# Tuning an antibody Fv against a Ruminococcus phage terminase small subunit

The starting design is an antibody Fv that sits against helices of the small subunit of a phage terminase from Ruminococcus.

Target sequence: MAKTKKNLSELRKAVDSCEPAKRELGIKLLDQLEYMEDLLSEYQKKIKAEGAIIEATNGNGFTVKTEHPASKAYAALIGKYNAMAKTVEDIILDSLQKSEGDELLEFLGGAKR

Starting design: VH: QVQLVQSGAEVKKPGSSVKVSCKASGGTSRVYLYSWVRQAPGQGLEYLGWIAPINGVAKYNEKFKGRVTITADKSTSTAYMELSSLRSEDTAVYYCARWDFNIFTMEIDAYWGQGTMVTVSS VL: DVVMTQSPLSLPVTLGQPASISCRSSQSLLNSNGNNSLYWFQQRPGQSPRRLIYKASNRFSGVPDRFSGSGSGTDFTLKISRVEAEDVGVYYCMQNFTSPWTFGQGTKLEIK

Co-folded model of the target and the binder:
Amino acid sequence: MAKTKKNLSELRKAVDSCEPAKRELGIKLLDQLEYMEDLLSEYQKKIKAEGAIIEATNGNGFTVKTEHPASKAYAALIGKYNAMAKTVEDIILDSLQKSEGDELLEFLGGAKR
Amino acid sequence: QVQLVQSGAEVKKPGSSVKVSCKASGGTSRVYLYSWVRQAPGQGLEYLGWIAPINGVAKYNEKFKGRVTITADKSTSTAYMELSSLRSEDTAVYYCARWDFNIFTMEIDAYWGQGTMVTVSS
Amino acid sequence: DVVMTQSPLSLPVTLGQPASISCRSSQSLLNSNGNNSLYWFQQRPGQSPRRLIYKASNRFSGVPDRFSGSGSGTDFTLKISRVEAEDVGVYYCMQNFTSPWTFGQGTKLEIK
């Protein structure tokens, strides 16, 4: 279940505080996550409107029931989305582990550094 | 959901120390901290300090001038608060609170322990 | 230290009517990302504090939608659209903008 709609603007701020090499990777991953969120939303709308099982004509001209192409695409993409989101989390956690300041407190809405 | 269970009530003499434990169960957040707050009888809430187990950073309310020490043990999911050189005005209910941050949704959750009564009397 | 001042300190309310609690900080709680480091907690009689609002206007998970927070900078408000019997207790604002974290004095909400 995709209940993890991200606040990508806040994640971009967290990534900006990371080391340069990890910051660059995090920004690229966040750009991809944004694009993937748009695709996932589009697929979900199509599935909701058309159903997860549709009728299609096979190569022999017969009607068969098959999985909606958007349902298959959604299933494949959500796994990749979640893996990429975890990589961004790991980048941020690594920065927090190395921090002497109160970056965690800033993350919770506390004081600036 | 996170549940916090604190150690039991204590009666202490002035000049001694107390160490209160706070054991967490549940929760899936990798980004969290523990804070400690006290409430004297009939009074409001007063902050003691916090600790972030991820990097071991702790911050304290300077009002206590080094009398408070906050630690955490990640292997047991337990936070501790020790208050030394106890005075009668330290009589209060001591609360731990845990703050969980979900970096994927940017939501914050906060959980409170049941409180630990510490009575300082001669 | 940042001083947090609540008003009123005692708030008798008729059941089903709205309630409003003010919290003022001695310095701005607005950080550079546009969030305010201001929180609201509820403490029912004989109980631990309970979460209500984070970052001035966001309800914690499980908090009824009759609770709402607003404000920015130094002036913040907690509103209860229709007070229920279970809302009796003391309400605290808290800042974690800077150390030490500080609380308002509390507002005791009572049913008339």

The structures are modelled, so read every binding effect as a prediction, not a measurement. HC and LC mark the binder's heavy and light chains, each numbered sequentially.

The HC loops cover a hydrophobic patch around target Leu93, Leu104, Phe107 and Leu108, while HC Arg30 pairs with nearby acidic residues. The LC mainly hydrogen-bonds to the target backbone from Leu108 to Ala111. Each mutant is compared with the reference, the best design so far.

## 1. HC valine 31 to leucine

Think of HC valine 31 to leucine as a predicted upgrade to binding. Valine touches target Leu93 and Leu104; leucine keeps both and adds Leu96 and Phe107. The longer side chain probably fills this hydrophobic patch more completely. This mutant becomes the reference.

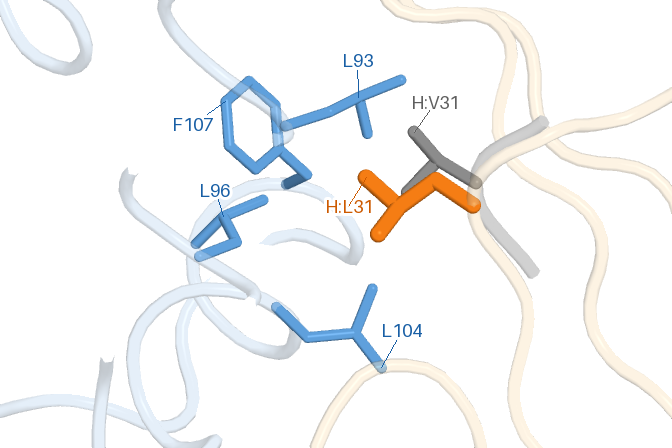
HC valine 31 (gray) to leucine (orange), with target Leu93, Leu96, Leu104 and Phe107 in blue. Here and below, any dashes link polar atoms that lie close in one sampled model; the discussion ignores those that don't recur across predictions.

## 2. HC phenylalanine 101 to isoleucine

With HC phenylalanine 101 changed to isoleucine, predicted affinity is maintained. Both side chains rest against target Phe107 and Leu108, suggesting that the aromatic ring is dispensable. The reference stays.

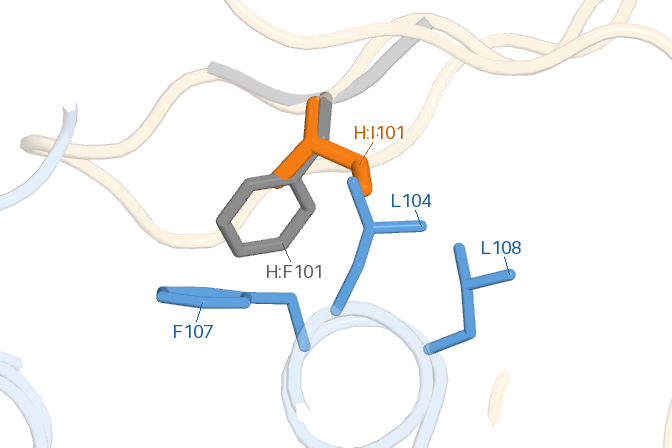
HC phenylalanine 101 to isoleucine, beside target Leu104, Phe107 and Leu108.

## 3. LC serine 37 to histidine

Introduced into the binder, LC serine 37 to histidine leaves computed affinity about the same. A hydrogen bond to the target Gly109 backbone gives way to packing against Gly109 and Gly110, and LC Tyr39 loses its bond to target Leu108. The packing may offset these losses. The edit is not kept.

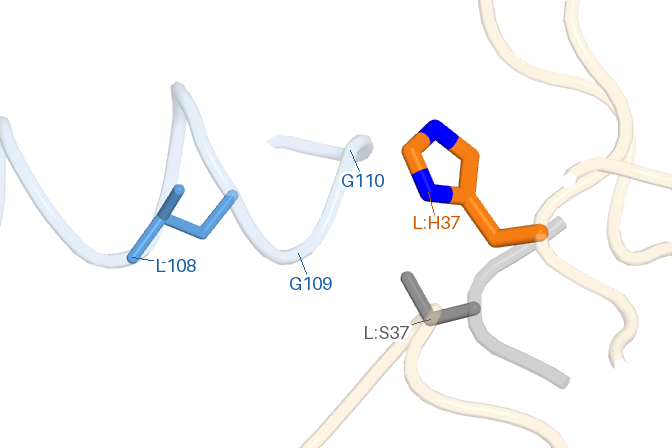
LC serine 37 to histidine, near target Leu108, Gly109 and Gly110.

## 4. LC asparagine 31 to tryptophan

Consider LC asparagine 31 to tryptophan a neutral edit for predicted binding. The ring lies against target Glu106, Gly109 and Ala111, but hydrogen bonds from LC positions 31, 37 and 39 to the target backbone disappear. LC Asn33 and Lys55 form new ones, apparently an even trade. Asparagine stays.

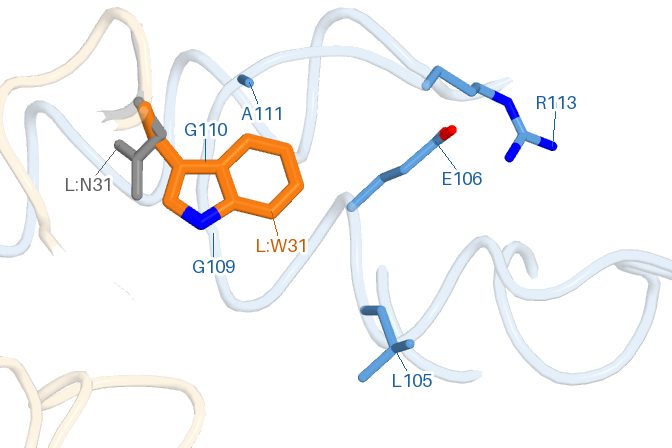
LC asparagine 31 to tryptophan, with target Glu106, Gly109, Gly110 and Ala111.

## 5. HC arginine 30 to tyrosine, LC serine 32 to glutamate

With HC arginine 30 to tyrosine and LC serine 32 to glutamate, modelled affinity decreases. Tyrosine still touches target Leu93 but loses arginine's salt bridges to Glu89 and Asp90. The glutamate meets target Lys112, whereas serine only grazes Lys13. The missing bridges are a plausible cause, though this mutant cannot separate the edits. Neither is kept.

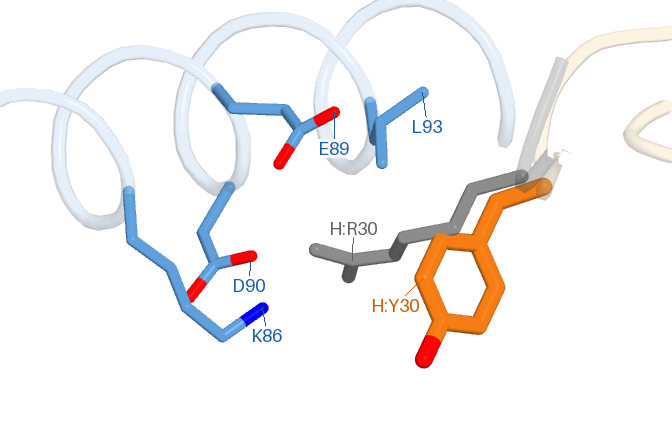
HC arginine 30 to tyrosine, with target Lys86, Glu89, Asp90 and Leu93.

## 6. HC isoleucine 54 to arginine

Introducing HC isoleucine 54 to arginine severely compromises predicted affinity. Isoleucine sits against target Leu93 and Gln97. The mutant cannot be placed reliably on the target, so its contacts are unknown, but a long, charged side chain may suit this hydrophobic spot poorly. Isoleucine stays.

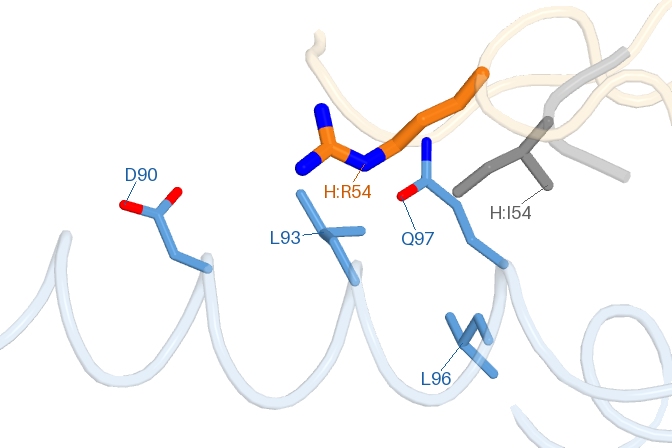
HC isoleucine 54 to arginine, with target Asp90, Leu93, Leu96 and Gln97.

## 7. HC arginine 30 to histidine

Think of HC arginine 30 to histidine as a predicted downgrade. Like tyrosine, histidine retains target Leu93 and gives up the salt bridges to Glu89 and Asp90. With no second edit involved, this suggests the bridges outweigh any repulsion between arginine and nearby target Lys86. Arginine stays.

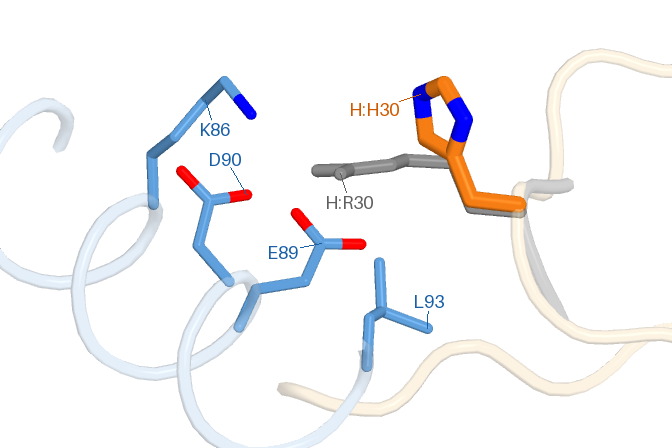
HC arginine 30 to histidine, near target Lys86, Glu89, Asp90 and Leu93.

## 8. HC phenylalanine 104 to tryptophan

The HC phenylalanine 104 to tryptophan mutant maintains its computed affinity. Tryptophan keeps target Leu11 and Ala85, loses Leu33, and gains Lys6, Val88, Glu89 and a backbone hydrogen bond with Asn7. Its neighbours HC Ile103 and Thr105 each lose a contact, perhaps the price of accommodating the larger ring. The reference is unchanged.

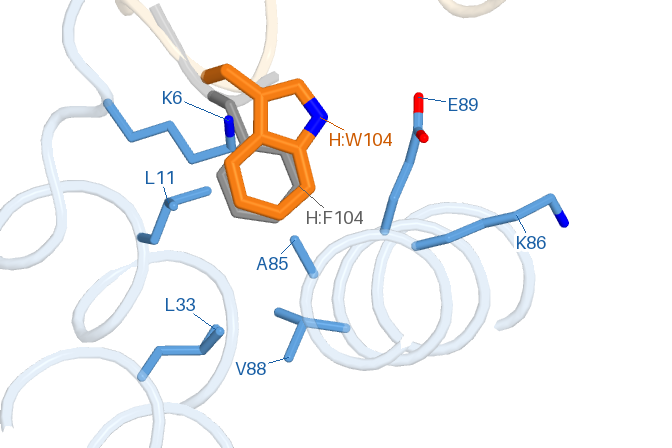
HC phenylalanine 104 to tryptophan, among target Lys6, Leu11, Leu33, Ala85, Val88 and Glu89.

## 9. HC phenylalanine 101 to leucine

Placed in the binder, HC phenylalanine 101 to leucine conserves predicted affinity. Leucine holds target Phe107 but loses Leu108, while LC Asn33 and Asn35 gain hydrogen bonds to target Lys13 and Glu10. Again, an aliphatic side chain seems adequate here. The edit is not kept.

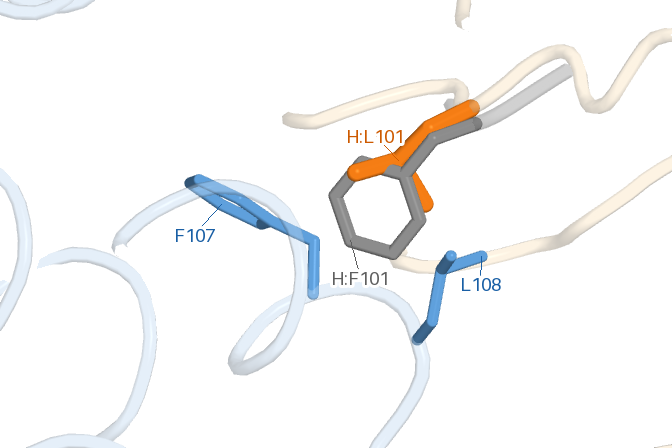
HC phenylalanine 101 to leucine, beside target Phe107 and Leu108.

## 10. HC phenylalanine 104 to methionine

Count HC phenylalanine 104 to methionine as an upgrade to modelled binding. Methionine keeps target Leu11 and Ala85 and exchanges Leu33 for Val88. Elsewhere, LC Asn35 gains a hydrogen bond to target Glu10. Tryptophan also reaches target Val88 without benefit, so the likelier explanation is that a slim, flexible chain fits better than either ring. Methionine joins HC Leu31 in the new reference.

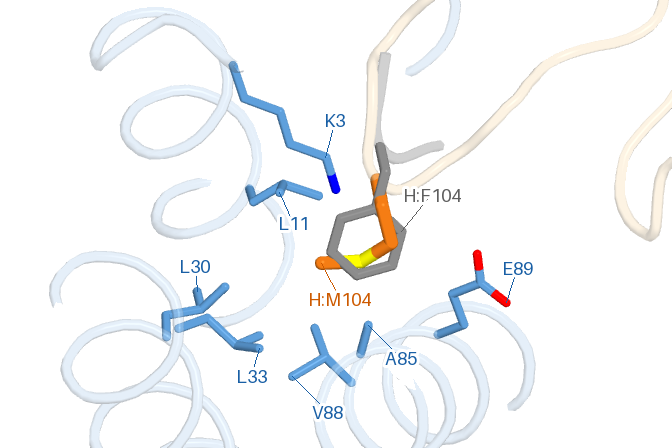
HC phenylalanine 104 to methionine, among target Leu11, Leu33, Ala85 and Val88.

## 11. LC phenylalanine 97 to isoleucine

With LC phenylalanine 97 changed to isoleucine, expected affinity holds steady. Phenylalanine contacts target Ala111 and shares a backbone hydrogen bond with it, whereas isoleucine only brushes Gly110 through Lys112. This hold on the target's tail appears to contribute little. The reference stays.

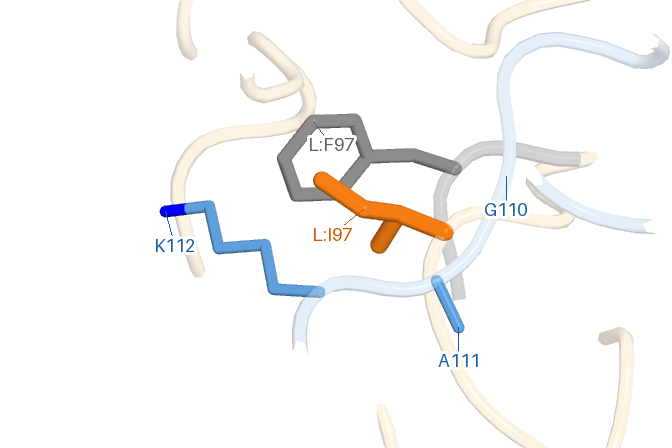
LC phenylalanine 97 to isoleucine, near target Gly110, Ala111 and Lys112.

## 12. LC asparagine 35 to arginine

Introduced into the binder, LC asparagine 35 to arginine gives much the same predicted affinity. The hydrogen bond to target Glu10 becomes a salt bridge, and arginine also bonds to Asn7. The cost of ordering and desolvating arginine may cancel these gains. The edit is dropped.

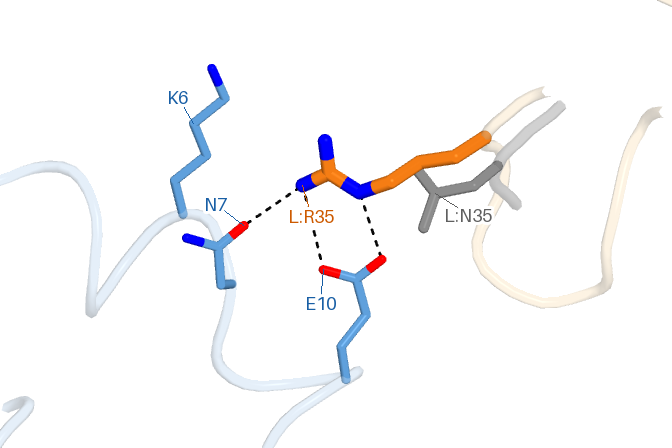
LC asparagine 35 to arginine, with target Lys6, Asn7 and Glu10.

## 13. HC leucine 31 to aspartate, LC phenylalanine 97 to alanine

Think of HC leucine 31 to aspartate plus LC phenylalanine 97 to alanine as a large predicted downgrade. Aspartate keeps target Leu93, loses Leu96, Leu104 and Phe107, and brings a negative charge near Glu89. Alanine only skims target Ala111. Since LC position 97 tolerates a similar loss with isoleucine, aspartate is the likelier cause, although neither edit is isolated. Both are discarded.

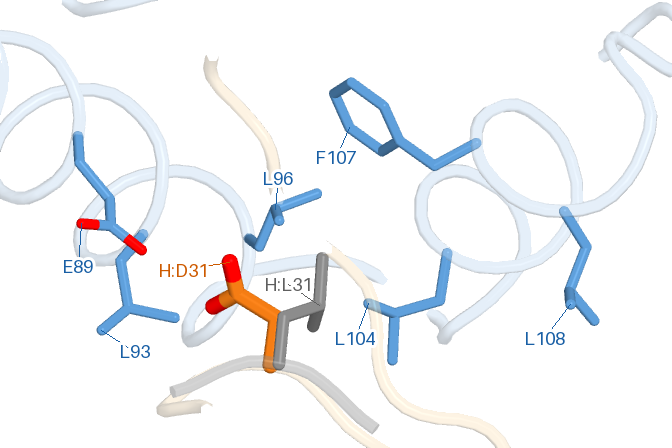
HC leucine 31 to aspartate, with target Glu89, Leu93, Leu96, Leu104 and Phe107.

## 14. HC phenylalanine 101 to isoleucine, HC asparagine 102 to tyrosine

With HC phenylalanine 101 to isoleucine and HC asparagine 102 to tyrosine, predicted affinity increases. Phenylalanine touches only target Leu108 in this reference, while isoleucine also reaches Phe107. Neither residue at HC position 102 makes a stable target contact, and contacts elsewhere shift both ways, so the gain has no clear explanation. Isoleucine alone is neutral in mutant 2, but that design lacks HC Met104, so the credit goes to the pair. Both are kept.

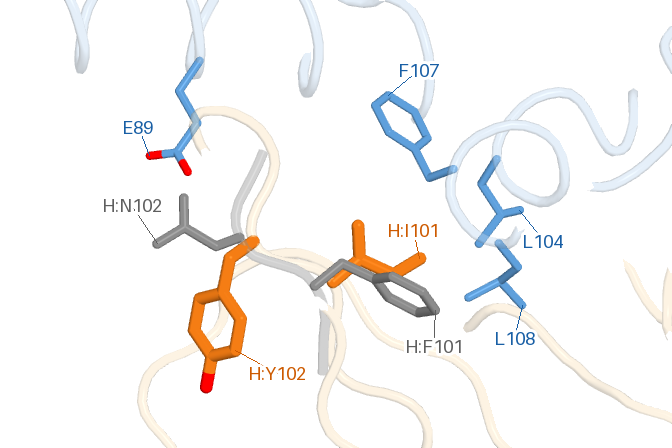
HC phenylalanine 101 to isoleucine and asparagine 102 to tyrosine, with target Glu89, Leu104, Phe107 and Leu108.

## What this target wants

The best design carries HC Leu31, Ile101, Tyr102 and Met104 with an unchanged LC. It is predicted to bind far better than the start, with a confidently modelled interface.

Final design: VH: QVQLVQSGAEVKKPGSSVKVSCKASGGTSRLYLYSWVRQAPGQGLEYLGWIAPINGVAKYNEKFKGRVTITADKSTSTAYMELSSLRSEDTAVYYCARWDIYIMTMEIDAYWGQGTMVTVSS VL: DVVMTQSPLSLPVTLGQPASISCRSSQSLLNSNGNNSLYWFQQRPGQSPRRLIYKASNRFSGVPDRFSGSGSGTDFTLKISRVEAEDVGVYYCMQNFTSPWTFGQGTKLEIK

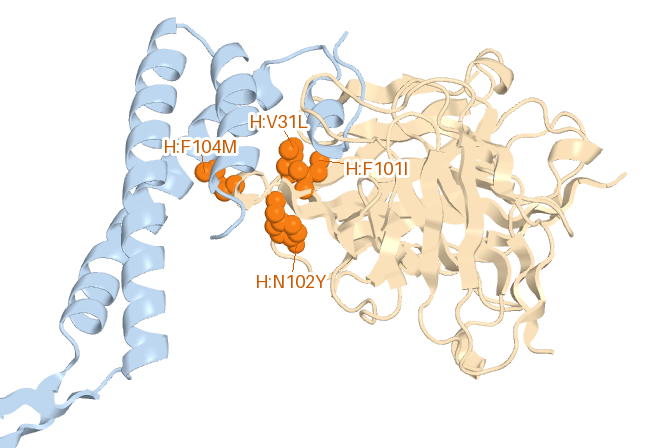
The final complex, with the target pale blue, the binder pale orange and side chains that differ from the start as orange spheres.

The predictions favor hydrophobic HC side chains fitted to the target's helices: leucine at 31 against target Leu93, Leu96 and Phe107, isoleucine at 54 against Leu93 and Gln97, and flexible methionine at 104 among Leu11, Ala85 and Val88. HC position 101 accepts several hydrophobic residues, with isoleucine favored alongside HC Tyr102. They also favor keeping HC Arg30 opposite target Glu89 and Asp90.

The modelled results argue against losing those salt bridges or putting charge at HC position 54, and probably at HC position 31. The LC tolerates each single edit tried, but neither extra bulk nor a new salt bridge there improves predicted binding.